Editing a nanobody against nucleoside 2-deoxyribosyltransferase

The target is nucleoside 2-deoxyribosyltransferase from Aeromonas.

Target sequence: MKKVFIVVPFNQLVDTQLPRYLVRELLLKREGSLVLNPAVLPLGLEESEYAKICMALLSIAQEVHFLPGWESDRVSRALHAMAQTGEQVIHLDGLVSVSASHVERGCYEQES

Starting nanobody, numbered sequentially rather than by an antibody scheme: QVQLQESGGGLVQPGGSLRLSCAASGFDFDDYVLGWFRQAPGKEREFVAASFSYFDFTNYADSVKGRFTISTDNAKNTVYLQMNSLNSGDTAVYYCAAKHYDNVNGGRRFGSGYWGQGTQVTVSS

Backbone model:
């Protein structure tokens, strides 16, 4: 089962109902992925605490998804930089997939 | 400007340990992801470990998890790779690398960061 980490910007955690991230999780679950979604974490964490949890999620994931707007958050930008050095498959486009072709179009990954 | 210099490589027996060091200069350690990569002869360069000290991030390749530890000493501008339980599959030239964490331009910036010259690690019985 492929583990997929969804990056949720720290500054968007109080942006209630995070529907883009919930939809991405549902679609990934339908494809058989184990989804690591930090949107379910309690509100009130400090940025450094949130960052620590998110790095742990990234470190166990095979694939990491960034939706549009991720660039506005320092934690998300640092997670992106860490993923670029690592082995995780990076998906940068924020399109909500209703088919496999849309999900694959947005993937960013290192060619061998 | 930015300079990276590896040291600590050498010949070691299987099951042994080595500690690699990378002296860095010319940038604020809190602004950069620091990493270790390795390349065996005839193979592609592969990720080993990375850290970002501002958030205390670390990440490891699956092949080294539990055996290798990346750490930093920000006062000395030095990143370390502690390598334990070495085996012949760890034989490679090890490179220290750095890239600015806030570089959000796509793949153009990755791989074009700063690199050291490499240090040889050889695990042989």
């Amino acid at each position: 089962m492929k583990k997929v980490f969804i990056v949720v910007p720290f500054n968007q955690l109080v942006d209630t109902q995070l529907p883009r991230y919930l939809v991405r999780e549902l679609l990934l679950k339908r494809e058989g992925s184990l989804v690591l979604n930090p949107a379910v974490l309690p509100l009130g964490l400090e940025e450094s605490e949130y960052a620590k949890i998110c790095m742990a999620l990234l470190s166990i994931a095979q694939e990491v998804h960034f939706l549009p707007g991720w660039e506005s958050d320092r934690v998300s930008r640092a997670l992106h930089a860490m993923a670029q050095t690592g082995e995780q498959v990076i998906h940068l486009d924020g399109l909500v997939s209703v088919s496999a072709s849309h999900v694959e179009r947005g993937c960013y990954e290192q060619e061998s | 400007q930015v300079q990276l210099q590896e040291s600590g490589g050498g010949l070691v027996q299987p099951g042994g340990s080595l500690r690699l060091s990378c002296a860095a200069s010319g940038f604020d350690f809190d602004d950069y992801v620091l990493g270790w990569f390795r390349q065996a002869p005839g193979k592609e360069r592969e990720f080993v470990a990375a850290s970002f000290s501002y958030f205390d991030f670390t990440n490891y390749a699956d092949s080294v998890k539990g055996r290798f530890t990346i750490s930093t000493d920000n006062a000395k501008n030095t990143v370390y790779l502690q390598m334990n339980s070495l085996n012949s599959g760890d034989t490679a030239v090890y490179y220290c690398a750095a890239k600015h964490y806030d570089n959000v331009n796509g793949g153009r910036r990755f791989g074009s960061g700063y690199w050291g010259q490499g240090t040889q690690v050889t695990v042989s019985s």

All structures and binding outcomes here are computed predictions, untested by experiment.

What are p.Phe55Trp and p.Asn59Ser in CDR2, with p.Lys99Gln in CDR3, likely to do to binding? Greatly diminish it, the prediction says. In the starting parent, Phe55 nestles among target Glu47, Ala51, Arg74, Val75 and Ala78, while Asn59 and Lys99 hydrogen-bond to target Gln88 and Gln84, respectively. The variant cannot be placed reliably, so no single edit can be blamed, and the parent stays.

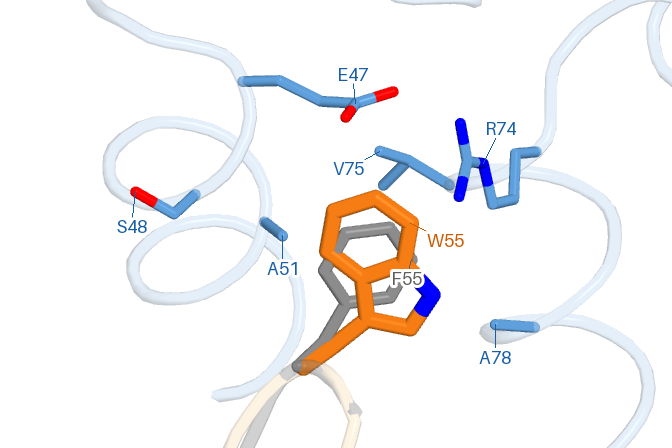
The p.Phe55Trp site near target Glu47, Ala51, Arg74 and Ala78, with the old side chain gray, the new one orange and target residues blue. These views use one predicted model apiece and draw its polar contacts as dashes; the text follows the consensus of the predictions, so the two can differ.

How would you characterise the outcome of p.Ser51Gly and p.Phe55Met in CDR2, with p.Asp102Glu in CDR3? Predicted binding is impaired, and the edits are dropped. The nanobody sits differently, with Met55 against target Ala51, Met55, Ala78 and Leu79, away from Glu47, Arg74 and Val75. Binder Gly51 loses a faint touch on target Met82, while Glu102 preserves the salt bridge to target Arg77. Losing the aromatic ring may be the cost, though this round does not isolate it.

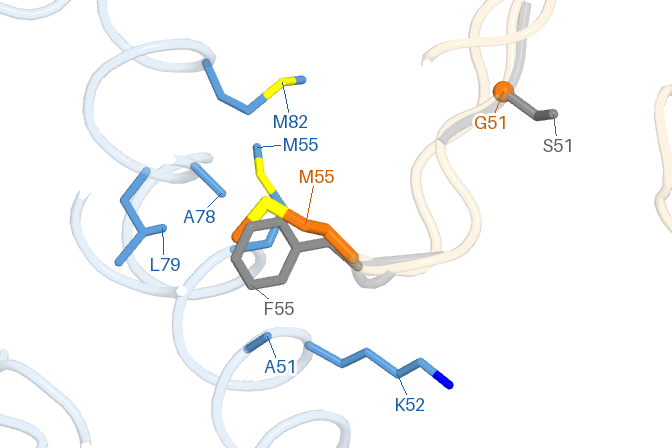
The p.Phe55Met and p.Ser51Gly sites, with target Ala51, Met55, Ala78, Leu79 and Met82.

Weaker or stronger: the binder with p.Val33Met in CDR1 and p.Val104Tyr and p.Gly107Phe in CDR3? Far weaker, as modelled, so the parent stands. Its Val33 rests on target Ala81 and Met82, its Val104 meets target Trp70 and Arg77, and its Gly107 grazes target Gln84. Every edit adds bulk, which suggests crowding, but there is no trustworthy pose in which to check.

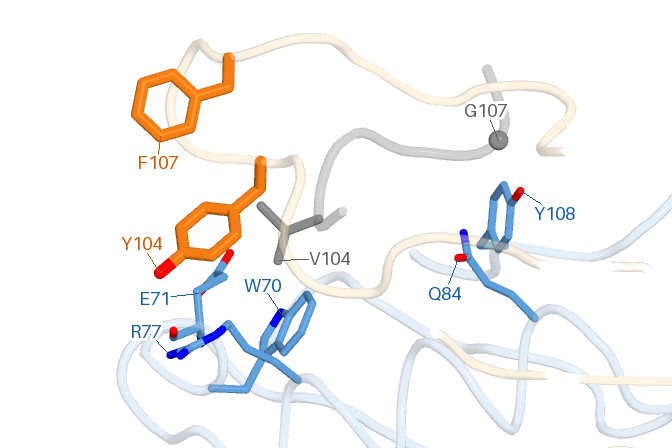
The p.Val104Tyr and p.Gly107Phe sites, with target Trp70, Arg77 and Gln84.

With p.Tyr54Trp in CDR2, would the binder hold the target more firmly? No, it is predicted to hold far less firmly, and the edit is discarded. Binder Tyr54 lies against target Arg74 and hydrogen-bonds to it, whereas the variant finds no dependable placement. Tryptophan is larger and lacks the hydroxyl, and either difference could matter.

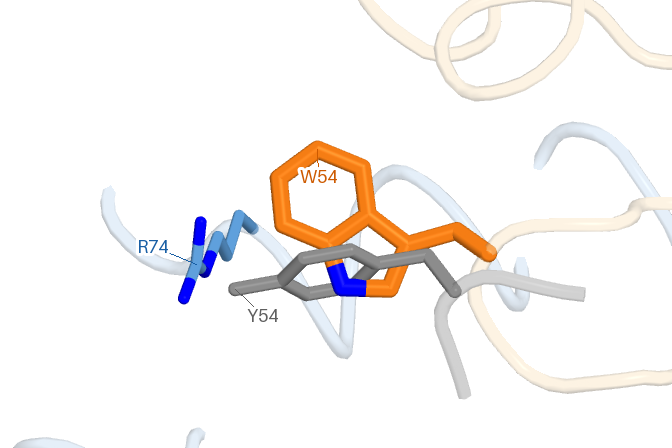
The p.Tyr54Trp site, with target Arg74.

What is p.Phe55Tyr likely to do to binding? Enhance it, by the prediction, and this design becomes the parent. The CDR2 ring keeps all its packing partners and adds a hydrogen bond to target Glu47. Tyrosine plausibly suits this spot between helices because it preserves the ring's fit while offering a donor to the carboxylate. Elsewhere, binder Asp31 gains a salt bridge to target Arg74, and binder Phe37 leaves target Thr85.

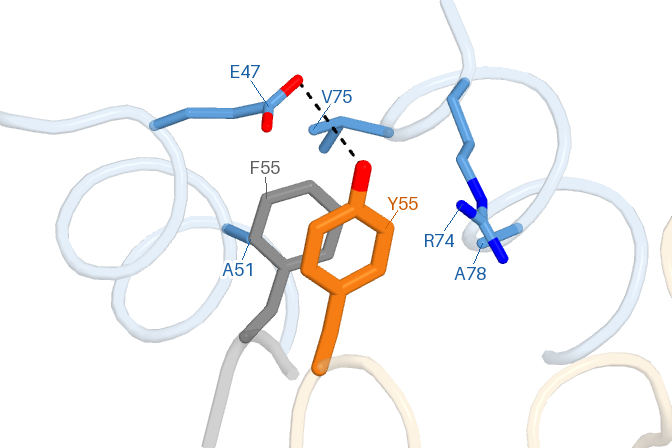
The p.Phe55Tyr site, with target Glu47, Ala51, Arg74, Val75 and Ala78.

How does binding fare with p.Tyr54Asp? It is computed to be impaired, so Tyr54 stays. Aspartate trades the ring's packing on target Arg74 for a salt bridge. Meanwhile, binder Tyr55 loses its hydrogen bond to target Glu47, and binder Asp102 stops packing against target Arg77. Exposed charge pairs compete with water, and this one apparently cannot repay those losses.

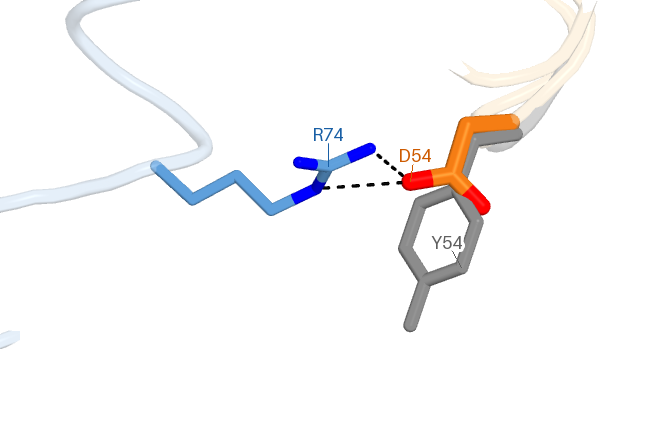
The p.Tyr54Asp site, with target Arg74.

Is the binder weaker or stronger with p.Arg109Gly in CDR3? Neither: predicted binding is about the same, and the parent is retained. Binder Arg109 only brushes target Gln84 and Glu109, and glycine is similarly marginal near target Gln84 and Ser101. Binder Asp62 escapes the like charge of target Glu87, but binder Lys65 loses a hydrogen bond to the backbone of target Ser59, changes that may offset each other.

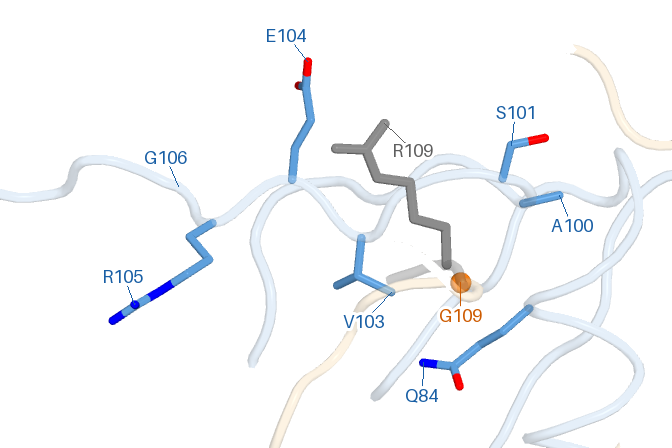
The p.Arg109Gly site, with target Gln84, Ser101 and Glu104.

Would p.Val104Thr in CDR3 give a firmer hold? Yes, a firmer one is predicted, and the edit is carried forward. In the current parent, Val104 no longer has a consistent target contact, whereas Thr104 makes a backbone hydrogen bond to target Gln84. Binder Arg108 also gains hydrogen bonds to the backbone of target Ala83 and Gln84. The small polar residue may help by letting the loop settle against this helix.

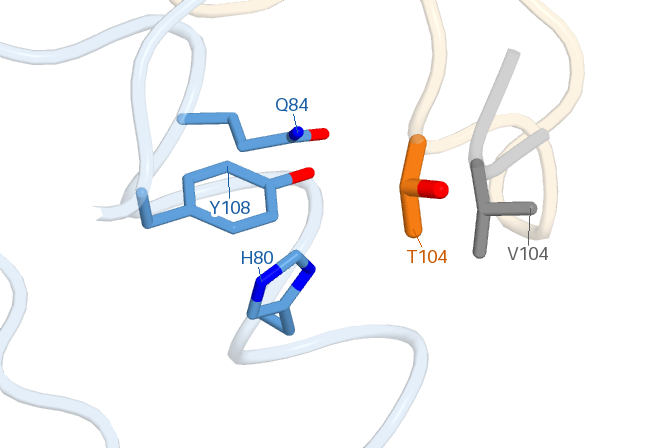
The p.Val104Thr site, with target His80, Gln84 and Tyr108.

What should we expect from p.Tyr101Ile, p.Asp102Asn and p.Ser112Phe, all in CDR3? Predicted binding is enhanced, and all three enter the parent. Binder Ile101 gives up tyrosine's hydrogen bonds but still packs against target Arg74, Arg77 and Ala78. Binder Asn102 replaces the salt bridge to target Arg77 with a hydrogen bond, and Phe112 reaches target Thr85, where serine had no lasting contact.

As the pose shifts, binder Ala50 meets target Thr85 and binder Thr104 meets target Trp70. Binder Asn59 exchanges target Met55 and Gln88 for a hydrogen bond to Thr85, and binder Phe47 leaves target Gly86. Added packing may explain the gain, but the credit cannot be divided among the edits.

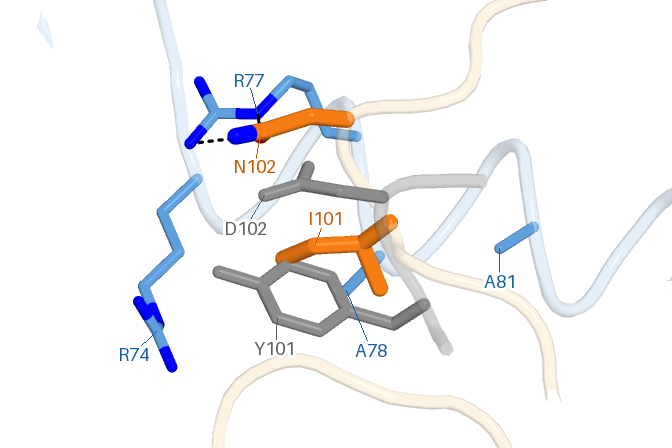
The p.Tyr101Ile and p.Asp102Asn sites, with target Arg74, Arg77, Ala78 and Ala81.

How would you describe the outcome of p.Ile101Trp? Modelled binding is severely impaired, and Ile101 remains. Tryptophan still touches target Arg74 and Arg77 but loses Ala78. The pose moves, and binder Asn59 swaps its hydrogen bond to target Thr85 for contact with target Met55. The double ring may be too large to sit against this helix as isoleucine and tyrosine do.

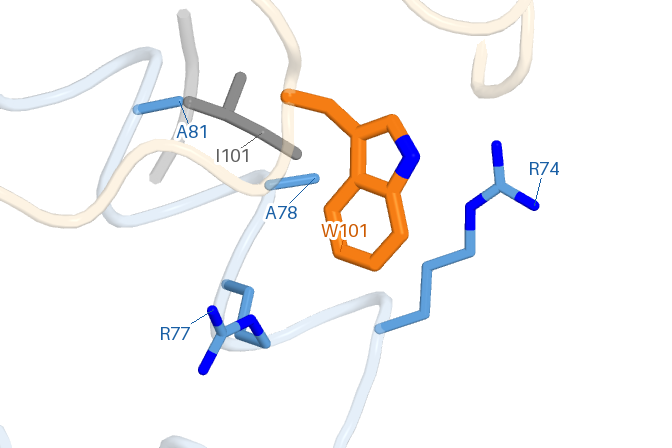
The p.Ile101Trp site, with target Arg74, Arg77, Ala78 and Ala81.

Weaker or stronger: the binder with p.Arg109Leu? Neither, in the prediction, so the parent is unchanged. Neither side chain engages the target consistently. Binder Phe110 gains packing on target Gln84 and Thr85, while binder Ala50 loses its contact with Thr85. Together with the glycine round, this suggests that the side chain at 109 contributes little.

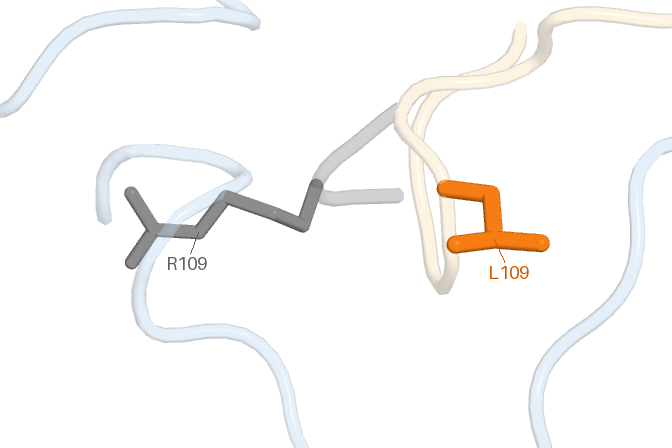
The p.Arg109Leu site, with no target residue near enough to draw.

Would the binder grip more firmly with p.Tyr114Asn in CDR3? No, it is expected to grip about as before, and the edit is not kept. Binder Tyr114 only skims target Gln110, and asparagine has no regular partner. Although the pose shifts, there seems to be little here to lose.

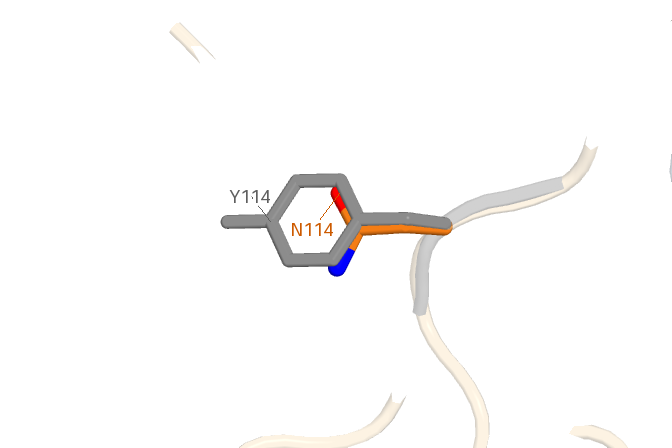
The p.Tyr114Asn site, with no target residue near enough to draw.

What is p.Ala50Val in CDR2 likely to do? Sharply diminish predicted binding, so Ala50 stays. Valine keeps alanine's contact with target Thr85 and adds Met82, yet the pose shifts and binder Asn59 loses its hydrogen bond to target Thr85. The extra bulk may push the partners out of alignment, so a new contact need not mean a better fit.

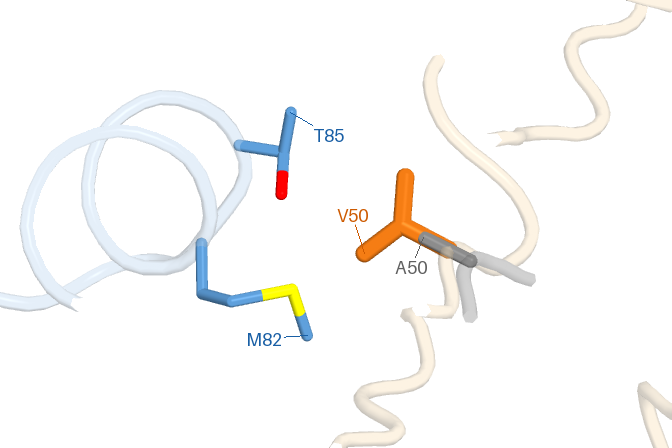
The p.Ala50Val site, with target Met82 and Thr85.

How does binding fare with p.Ala50Tyr and p.Asn59Arg in CDR2, plus p.Phe110Ala in CDR3? It is predicted to be impaired, and the parent stands. Binder Tyr50 lies against target Met82, Gln84 and Thr85 and hydrogen-bonds to the Gln84 backbone. Binder Arg59 contacts target Met55 and Thr85 and hydrogen-bonds to Gln88 and the Met82 backbone. Binder Ala110 rests on target Gln84, which phenylalanine only grazed. Against these gains, the pose shifts and binder Phe112 loses target Thr85. Bulk at 50 may again be costly, but the contacts do not settle the cause.

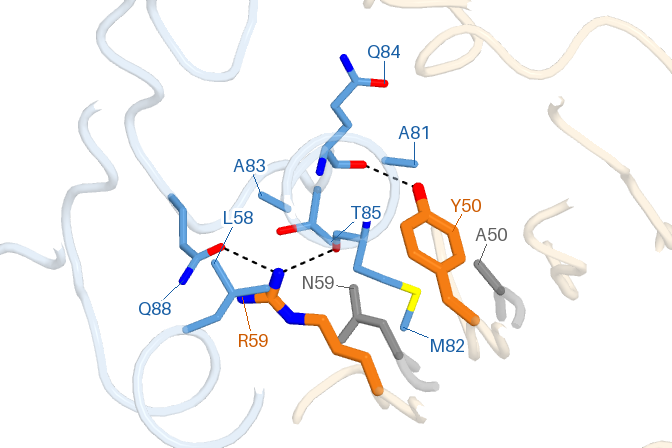
The p.Asn59Arg and p.Ala50Tyr sites, with target Met82, Gln84, Thr85 and Gln88.

Is the binder weaker or stronger with p.Phe52Leu in CDR2 and p.Gly106Ser and p.Gly107Ile in CDR3? Neither, as computed, and the edits are left behind. Binder Leu52 preserves the contact with target Ala78, Ser106 stays at the fringe of target Gln84 and Glu104, and position 107 remains unengaged. In the shifted pose, binder Thr104 takes over from Ile101 in packing against target Arg77, perhaps an even trade.

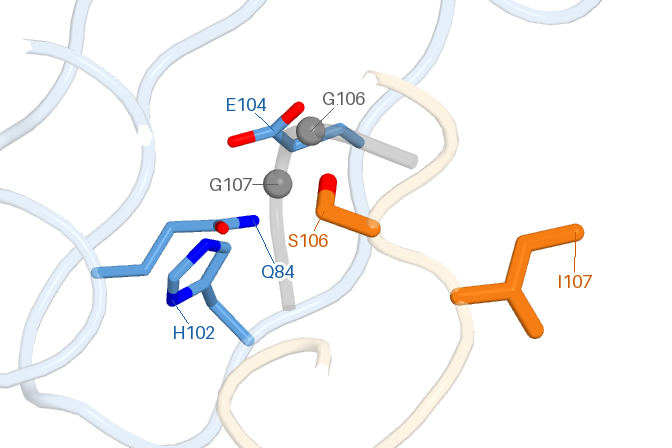
The p.Gly106Ser and p.Gly107Ile sites, with target Gln84, His102 and Glu104.

Would p.Phe57Leu in CDR2 make the hold firmer? No, the modelled hold is about as firm as before, and Phe57 stays. Its ring covers target Ala51, Met55, Ala78, Leu79 and Met82, while leucine gives up Ala78 and Leu79 and picks up Lys52. As the pose adjusts, binder Ala50, Asp56 and Asn59 gain contacts with target Met82, Lys52 and Met55, respectively, which may compensate for the smaller hydrophobic side chain.

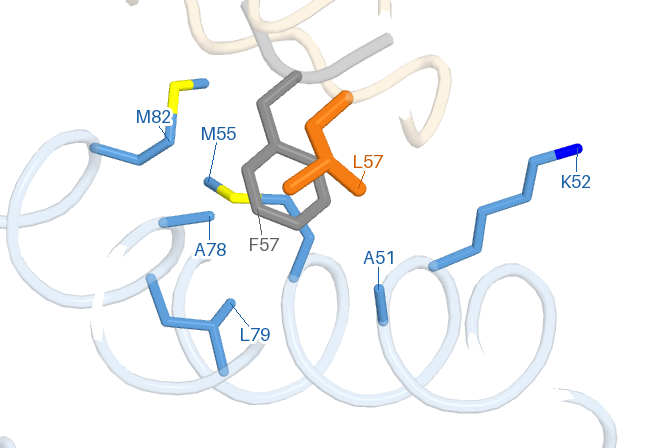
The p.Phe57Leu site, with target Ala51, Lys52, Met55, Ala78, Leu79 and Met82.

The best design carries p.Phe55Tyr, p.Tyr101Ile, p.Asp102Asn, p.Val104Thr and p.Ser112Phe. Its interface is confidently modelled, and its predicted binding is far better than that of the start.

Final sequence: QVQLQESGGGLVQPGGSLRLSCAASGFDFDDYVLGWFRQAPGKEREFVAASFSYYDFTNYADSVKGRFTISTDNAKNTVYLQMNSLNSGDTAVYYCAAKHINNTNGGRRFGFGYWGQGTQVTVSS

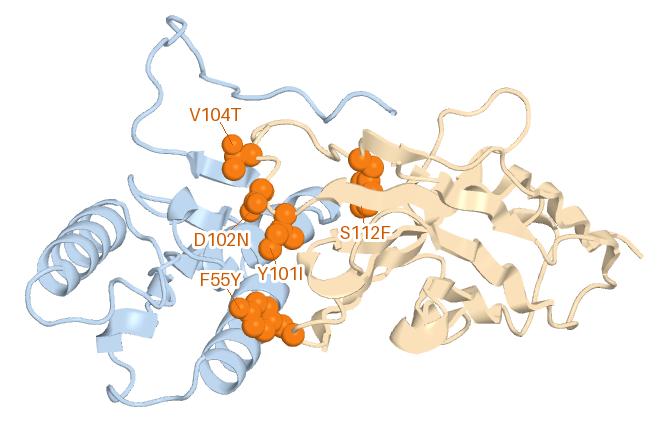
The whole final complex, with the target pale blue, the binder pale orange and the side chains that differ from the start as orange spheres.

The predictions favor a binder that covers the target's nonpolar helical surface and hydrogen-bonds around its edges. In CDR2, that means tyrosine at 55, reaching target Glu47, tyrosine at 54 against target Arg74, and phenylalanine or leucine at 57 over target Met55 and Met82. Beside target Thr85, they favor a small Ala50, with Asn59 supplying a hydrogen bond.

In CDR3, they favor a small polar Thr104 and, as a group, Ile101 and Asn102 by target Arg77 with Phe112 on target Thr85. Binder Lys99 bonds to target Ala81 and Gln84, though it is never edited alone, and binder positions 109 and 114 seem to matter little. The predictions argue against tryptophan at binder positions 54 and 101, extra bulk at 50, and trading the ring at 54 for a salt bridge.